Engineer: The target is the flagellar biosynthesis protein FlgN from Microbacterium.

Target sequence: MILVETATGEVRDLDAEWEQLRDQAEMLRPRRPDTPLELDALLRDLEDMGFAIADFLRAVNDARYDAEVEYSNVQNTALAKHGETIRSVTIARAMSELDASDAHAALLHTKAVFHHAEDINRALGRKHFGLMNTNKGIQGMTSNWHRRTP

Starting binder, the first incumbent: SSKERSKAFLKFYKKLKKEIKAIVEEILKIEKERSDGGDDDEVEDEIEFLESVLESILKIFVS

Computed backbone of the complex, before any changes:
């Protein structure tokens, strides 16, 4: 899945980026902070991952639209061609779908990656939210402690 | 699991593709062999049946 960014001309291998994002997310999932410094670092890493996944989701969605156009063009071109010689609409459609099957599979791949990345992003967001509540609890205990000391 | 669902989907997709191809080839074979039987209702009924099966598979394949 290759995307050429319209604004920058940057060429992105989204399958390679997906592998890296998935691996990074798996390393973050079990990570637990033992100190306030580790908590702060984990929160920053989760926030950075959230921004990276959000950009990735936008990029995959652009690649999905490109794959939809390609599948539609290949399928419709094949259908027009088969319709010249084949009277049965059902047979012509079947032959056009066989001709377009690689483009169809590429489209389905973009949809699968998009949904999986959404699920990972949702899970990391829940972890970030839970850690933010822990951080507020730690800050609250620190404030109370200062009020109790002369 | 997500990995097991992906493998099952890919097997299902490949199976449907093979079925579509087989049915198309059978209908085209029947059409070629029908040189002297332009009035054969049994051949036309067989083609209609195969096309109805193909239509059903196509709905699943492109969904």
């Amino acid at each position: 899945m290759i995307l050429v960014e319209t604004a920058t001309g940057e060429v992105r291998d989204l399958d390679a980026e997906w592998e890296q994002l998935r691996d990074q997310a798996e390393m973050l999932r079990p990570r637990r902070p033992d100190t306030p410094l580790e908590l702060d670092a984990l929160l920053r890493d989760l926030e950075d991952m959230g921004f990276a996944i959000a950009d990735f989701l936008r990029a995959v969605n652009d690649a999905r639209y490109d794959a939809e156009v390609e599948y539609s063009n290949v399928q419709n071109t094949a259908l027009a061609k088969h319709g010249e010689t084949i009277r049965s609409v059902t047979i012509a459609r079947a032959m056009s779908e066989l001709d377009a099957s690689d483009a169809h599979a590429a489209l389905l791949h973009t949809k699968a990656v998009f949904h999986h990345a959404e699920d990972i992003n949702r899970a990391l967001g829940r972890k970030h939210f839970g850690l933010m509540n822990t951080n507020k609890g730690i800050q609250g205990m620190t404030s109370n402690w200062h009020r109790r000391t002369p | 699991s997500s990995k097991e669902r992906s493998k099952a989907f890919l097997k299902f997709y490949k199976k449907l593709k093979k079925e579509i191809k087989a049915i198309v080839e059978e209908i085209l074979k029947i059409e070629k062999e029908r040189s002297d039987g332009g009035d054969d209702d049994e051949v036309e009924d067989e083609i209609e049946f195969l096309e109805s099966v193909l239509e059903s598979i196509l709905k699943i394949f492109v969904s």

Analyst: Every structure and every binding effect discussed here is computed; nothing has been measured.

Engineer: The first variant is E51F + E55A, both on the binder's helix 2. How does it fare?

Analyst: It is predicted to be deleterious, so the incumbent stays. E51 hydrogen-bonds to target S88 and E55 to target T90. F51 instead lies against T90 and I91, while A55 has no steady contact. Probably the new nonpolar contact doesn't repay the lost polar ones, though the pair can't say which substitution costs more.

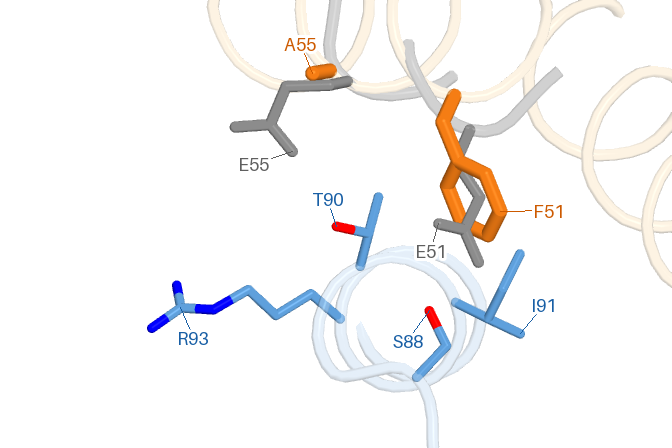
Close-up of E51F + E55A near target S88, T90, I91 and R93, with the old side chains gray, the new ones orange and the target's residues blue. The close-ups each come from a single predicted structure, whose polar contacts are dashed; the text counts only contacts that most of the models share.

Engineer: Next, I27T on helix 1 together with L54F on helix 2?

Analyst: This pair is predicted to be strongly damaging, and it is dropped. In the incumbent, I27 rests on target I91, and L54 on T90 and A94. Neither replacement is placed reliably by the model, so its contacts can't explain the result. One inference is that threonine, being more polar, suits the spot beside I91 less well.

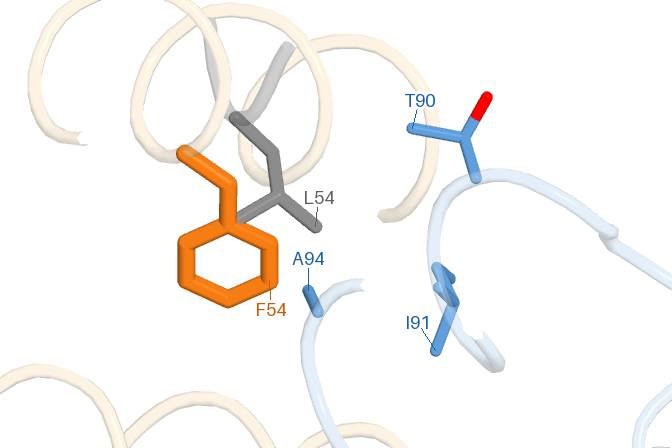
Close-up of L54F beside target T90, I91 and A94.

Engineer: What about Y13H on helix 1 with L58I on helix 2?

Analyst: Together they are predicted to be neutral, and the incumbent is kept. Y13 hydrogen-bonds to H104 and to the backbone of S101, and touches H104 and L108. H13 keeps a bond to H104 and meets A105 and L108, but loses S101. I58 touches R93 and A94 where L58 touched A94 and E97. Binder S2 also gains contacts with H116 and D119, which may offset the loss.

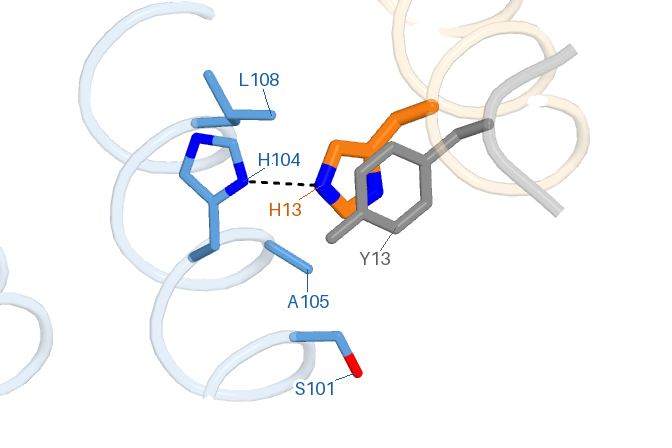
Close-up of Y13H with target S101, H104, A105 and L108.

Engineer: And K21R on helix 1, joined by E55A on helix 2?

Analyst: The variant is predicted to be tolerated, with no real gain, so it isn't carried forward. R21 lies against target L98 just as K21 did, which is plausible for two long, positively charged side chains. A55 gives up the hydrogen bond to T90 and only grazes it, while F61 picks up contact with H104.

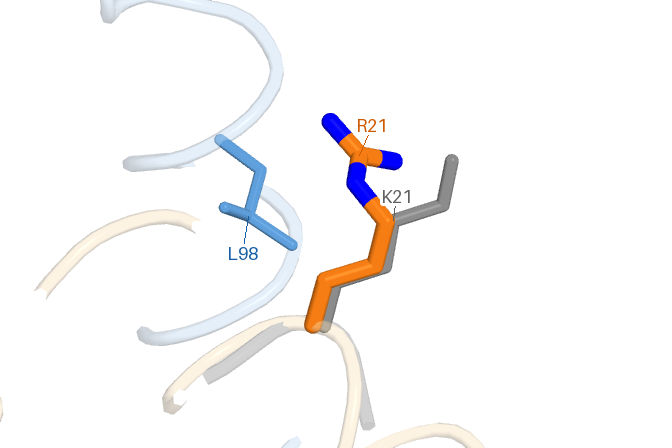
Close-up of K21R at target L98.

Engineer: Now a single substitution on helix 2, L54M.

Analyst: L54M is predicted to be deleterious; L54 remains. Methionine touches the same target residues as leucine, T90 and A94, and E51 even gains contact with T90. The contacts therefore don't explain the drop.

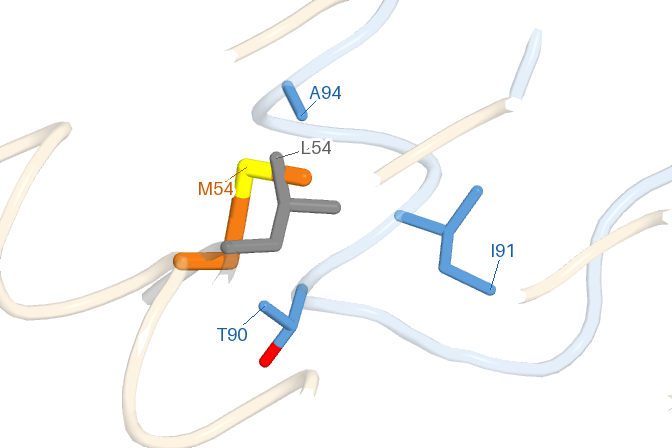
Close-up of L54M beside target T90, I91 and A94.

Engineer: Two on helix 1: L10M + K21E?

Analyst: That variant is predicted to be advantageous and becomes the new incumbent. L10 has no steady target contact, and M10 just reaches A105. E21 still lies against L98, as K21 did, despite its reversed charge. These contacts hardly account for the gain, and the pair doesn't show which substitution supplies it.

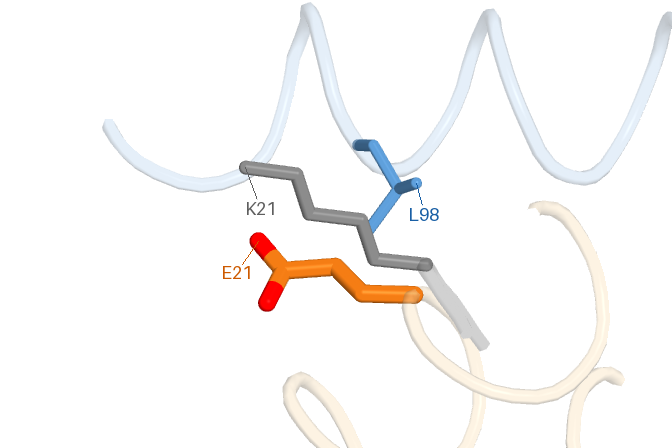
Close-up of K21E at target L98.

Engineer: On that new incumbent, L28K, also on helix 1?

Analyst: L28K is predicted to be damaging, so L28 stays. The leucine has only marginal contact with target I91, whereas K28 lies against M95. Meanwhile, E55 loses its hydrogen bond and its contact with T90. A likely reason is that a charged lysine gains little beside nonpolar methionine.

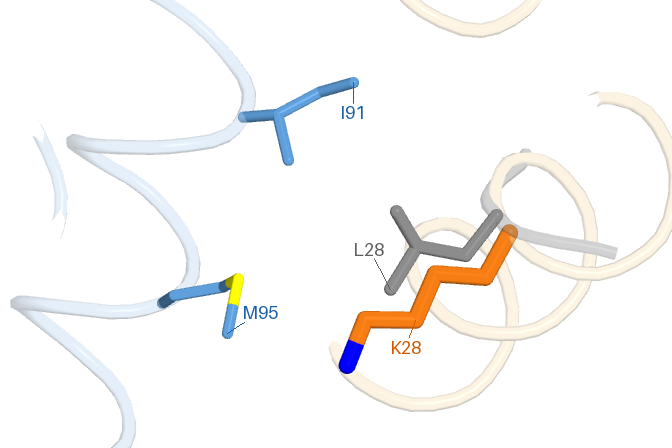
Close-up of L28K near target I91 and M95.

Engineer: How does Y13S + L58H do, one substitution on each helix?

Analyst: Very poorly: it is predicted to be strongly deleterious, and the incumbent is unchanged. Y13 bonds to H104 and the S101 backbone, and L58 covers A94 and E97. The model can't settle either new side chain. Serine is far smaller than tyrosine, so it probably can't fill the same space, but the two effects aren't separated.

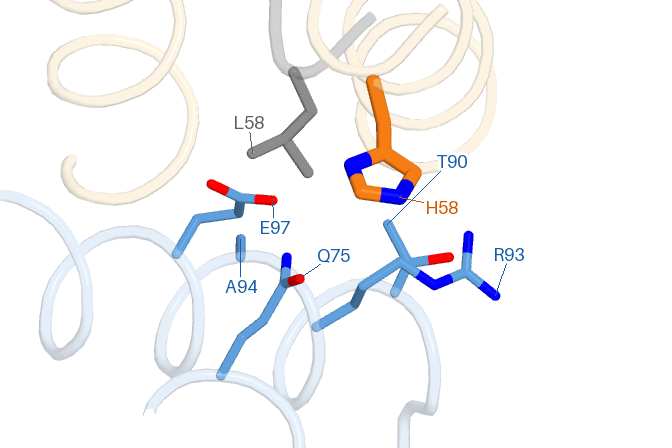
Close-up of L58H near target Q75, T90, R93, A94 and E97.

Engineer: I20V on helix 1 looks like a small change. Is it?

Analyst: Not in its computed effect: I20V is predicted to be severely damaging, and I20 is retained. Both side chains touch target L98. Valine is one carbon shorter, so it may fill the space less fully, although the listed contact alone doesn't account for so large a loss.

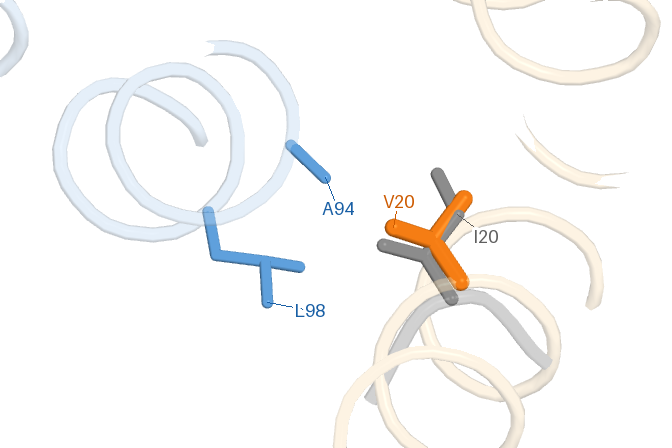
Close-up of I20V near target A94 and L98.

Engineer: Then F61H, near the end of helix 2?

Analyst: F61H is predicted to be strongly deleterious and goes no further. F61 lies against target E97; H61 makes only slight contact with E97 and H104. Y13 also loses its bond to the S101 backbone, while S2 gains one to D119. Histidine is smaller and more polar than phenylalanine, which probably weakens the packing.

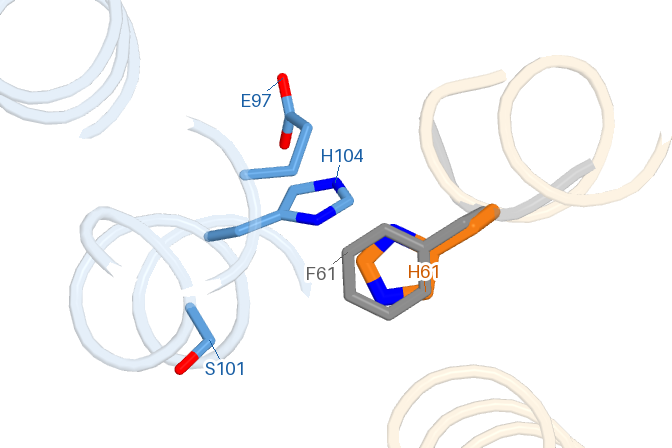
Close-up of F61H with target E97, S101 and H104.

Engineer: The same position again, now F61Y, with I27L on helix 1?

Analyst: The pair is predicted to be beneficial and is the new incumbent. L27 keeps the contact with target I91. Y61 keeps E97 and adds H104, perhaps because tyrosine retains the large aromatic ring and adds a polar group. Credit can't be divided between the two.

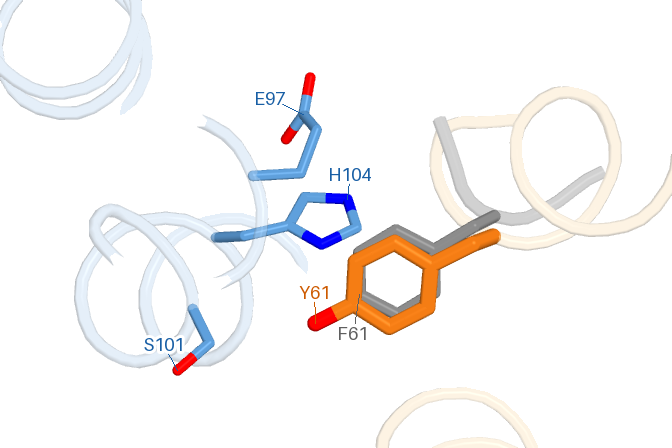
Close-up of F61Y with target E97, S101 and H104.

Engineer: With those in place, L58R on helix 2?

Analyst: L58R is predicted to be strongly damaging, so L58 stays. The leucine covers target A94 and E97, but the arginine has no dependable modelled position. A plausible reason is that a large, charged side chain is a poor replacement for a nonpolar one here.

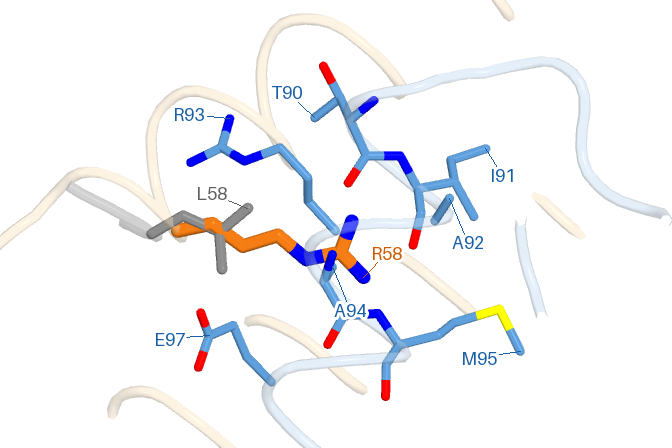
Close-up of L58R, laid onto the earlier design's pose, near target residues including A94, M95 and E97.

Engineer: Back to helix 1: Y13I alone?

Analyst: It is predicted to be advantageous, and I13 enters the incumbent. Y13's bonds to H104 and the S101 backbone disappear, leaving I13 against L108. M10 now touches L108 too, and Y61 hydrogen-bonds to H104 through both its side chain and its backbone. Isoleucine probably suits nonpolar L108, while Y61 takes over the polar contact.

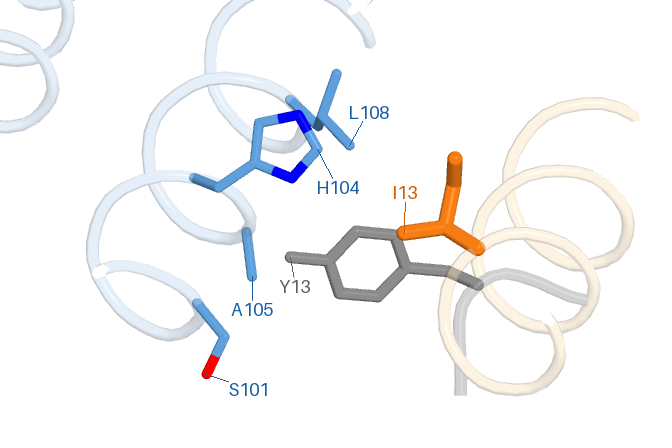
Close-up of Y13I with target S101, H104, A105 and L108.

Engineer: Does I13H improve on that?

Analyst: No, I13H is predicted to be deleterious, and I13 is kept. H13 bonds to target H104 and still touches L108, but both of Y61's bonds to H104 vanish. The likely reading is that one polar contact merely replaces others.

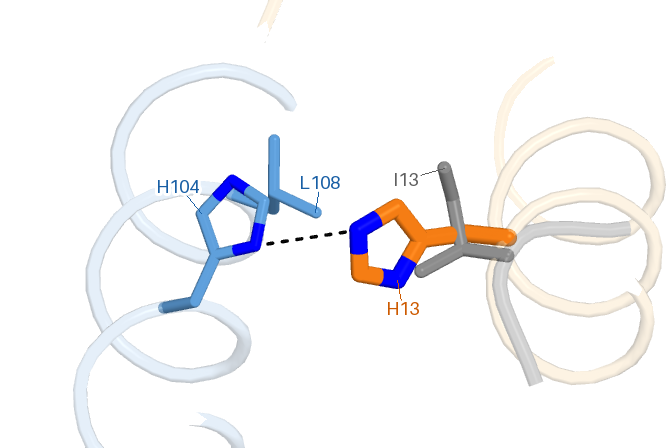
Close-up of I13H with target H104 and L108.

Engineer: And I13H combined with Y61F on helix 2?

Analyst: This is also predicted to be damaging, and the incumbent holds. H13 bonds to H104 and touches A105 and L108. F61 returns to E97 without Y61's bonds to H104, and M10 loses L108. Since phenylalanine lacks tyrosine's hydroxyl, it can't restore the side-chain bond. I13H is already unfavorable alone, so any separate cost of Y61F is unclear.

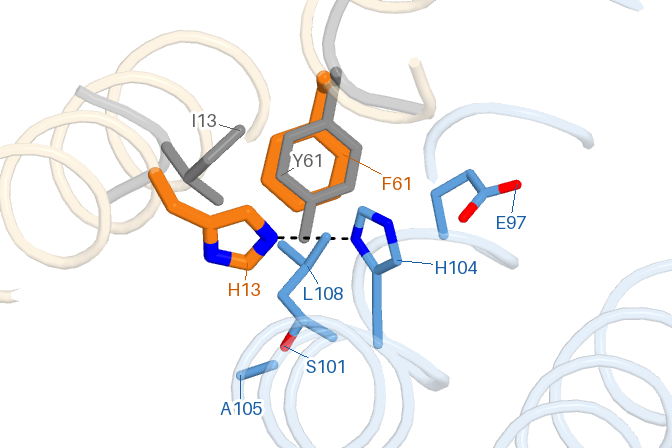
Close-up of Y61F + I13H with target E97, S101, H104, A105 and L108.

Engineer: What if I13H comes with L58I instead?

Analyst: That variant is predicted to be deleterious as well, and is set aside. H13 again gains H104, but Y61's side-chain bond to it is lost. I58 touches A94 but no longer E97, even as E55 regains T90. The loss may again come largely from I13H; L58I isn't isolated.

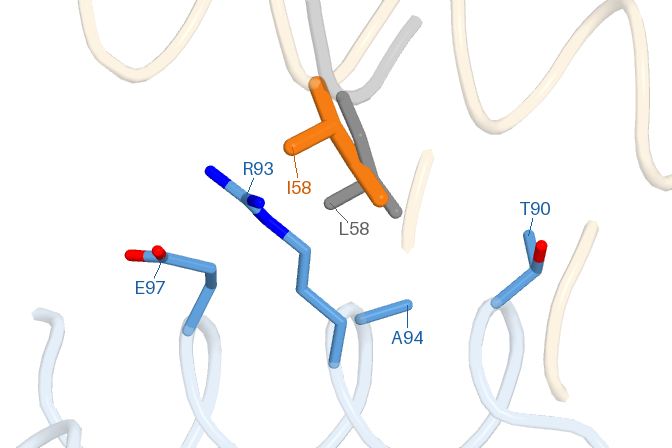
Close-up of L58I near target T90, R93, A94 and E97.

Engineer: Which design finishes as the overall best?

Analyst: The incumbent carrying L10M, K21E, I27L, F61Y and Y13I, which is predicted to be far better than the start.

Final binder: SSKERSKAFMKFIKKLKKEIEAIVEELLKIEKERSDGGDDDEVEDEIEFLESVLESILKIYVS

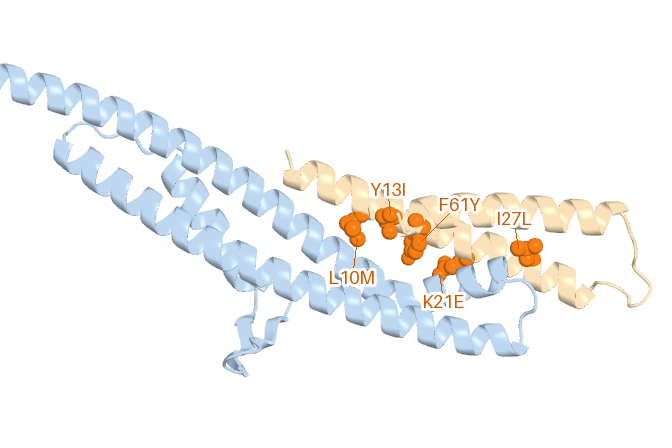
The whole final complex, with the target pale blue, the binder pale orange and the side chains that differ from the start shown as orange spheres.

Engineer: So what does this target want from a binder?

Analyst: The predictions favor a nonpolar stripe along both helices. On helix 1, I13 faces L108, I20 faces L98, V24 faces M95 and L27 faces I91. Position 13 favors isoleucine over tyrosine or histidine, and position 20 favors isoleucine over the shorter valine. On helix 2, leucine is preferred at 54 over methionine, and at 58 over arginine; isoleucine at 58 was seen only in pairs, so it remains open.

Position 61 wants a large aromatic, not histidine. Tyrosine looks best because it can also bond to H104, though its gain came alongside I27L.

Around this stripe, polar partners seem useful: R5 pairs its positive charge with D119's negative one, S2 also reaches D119, K17 bonds to S101 and E51 to S88. Glutamate at 21 is favored only as part of a pair, and the value of E55 is uncertain, since losing it was tolerated once.

What to avoid is lysine at 28, arginine at 58 and, more tentatively, small or polar replacements such as serine at 13 or threonine at 27, which were tested only in pairs. Matching contacts are no guarantee either: L54M and I20V keep theirs and still come out worse.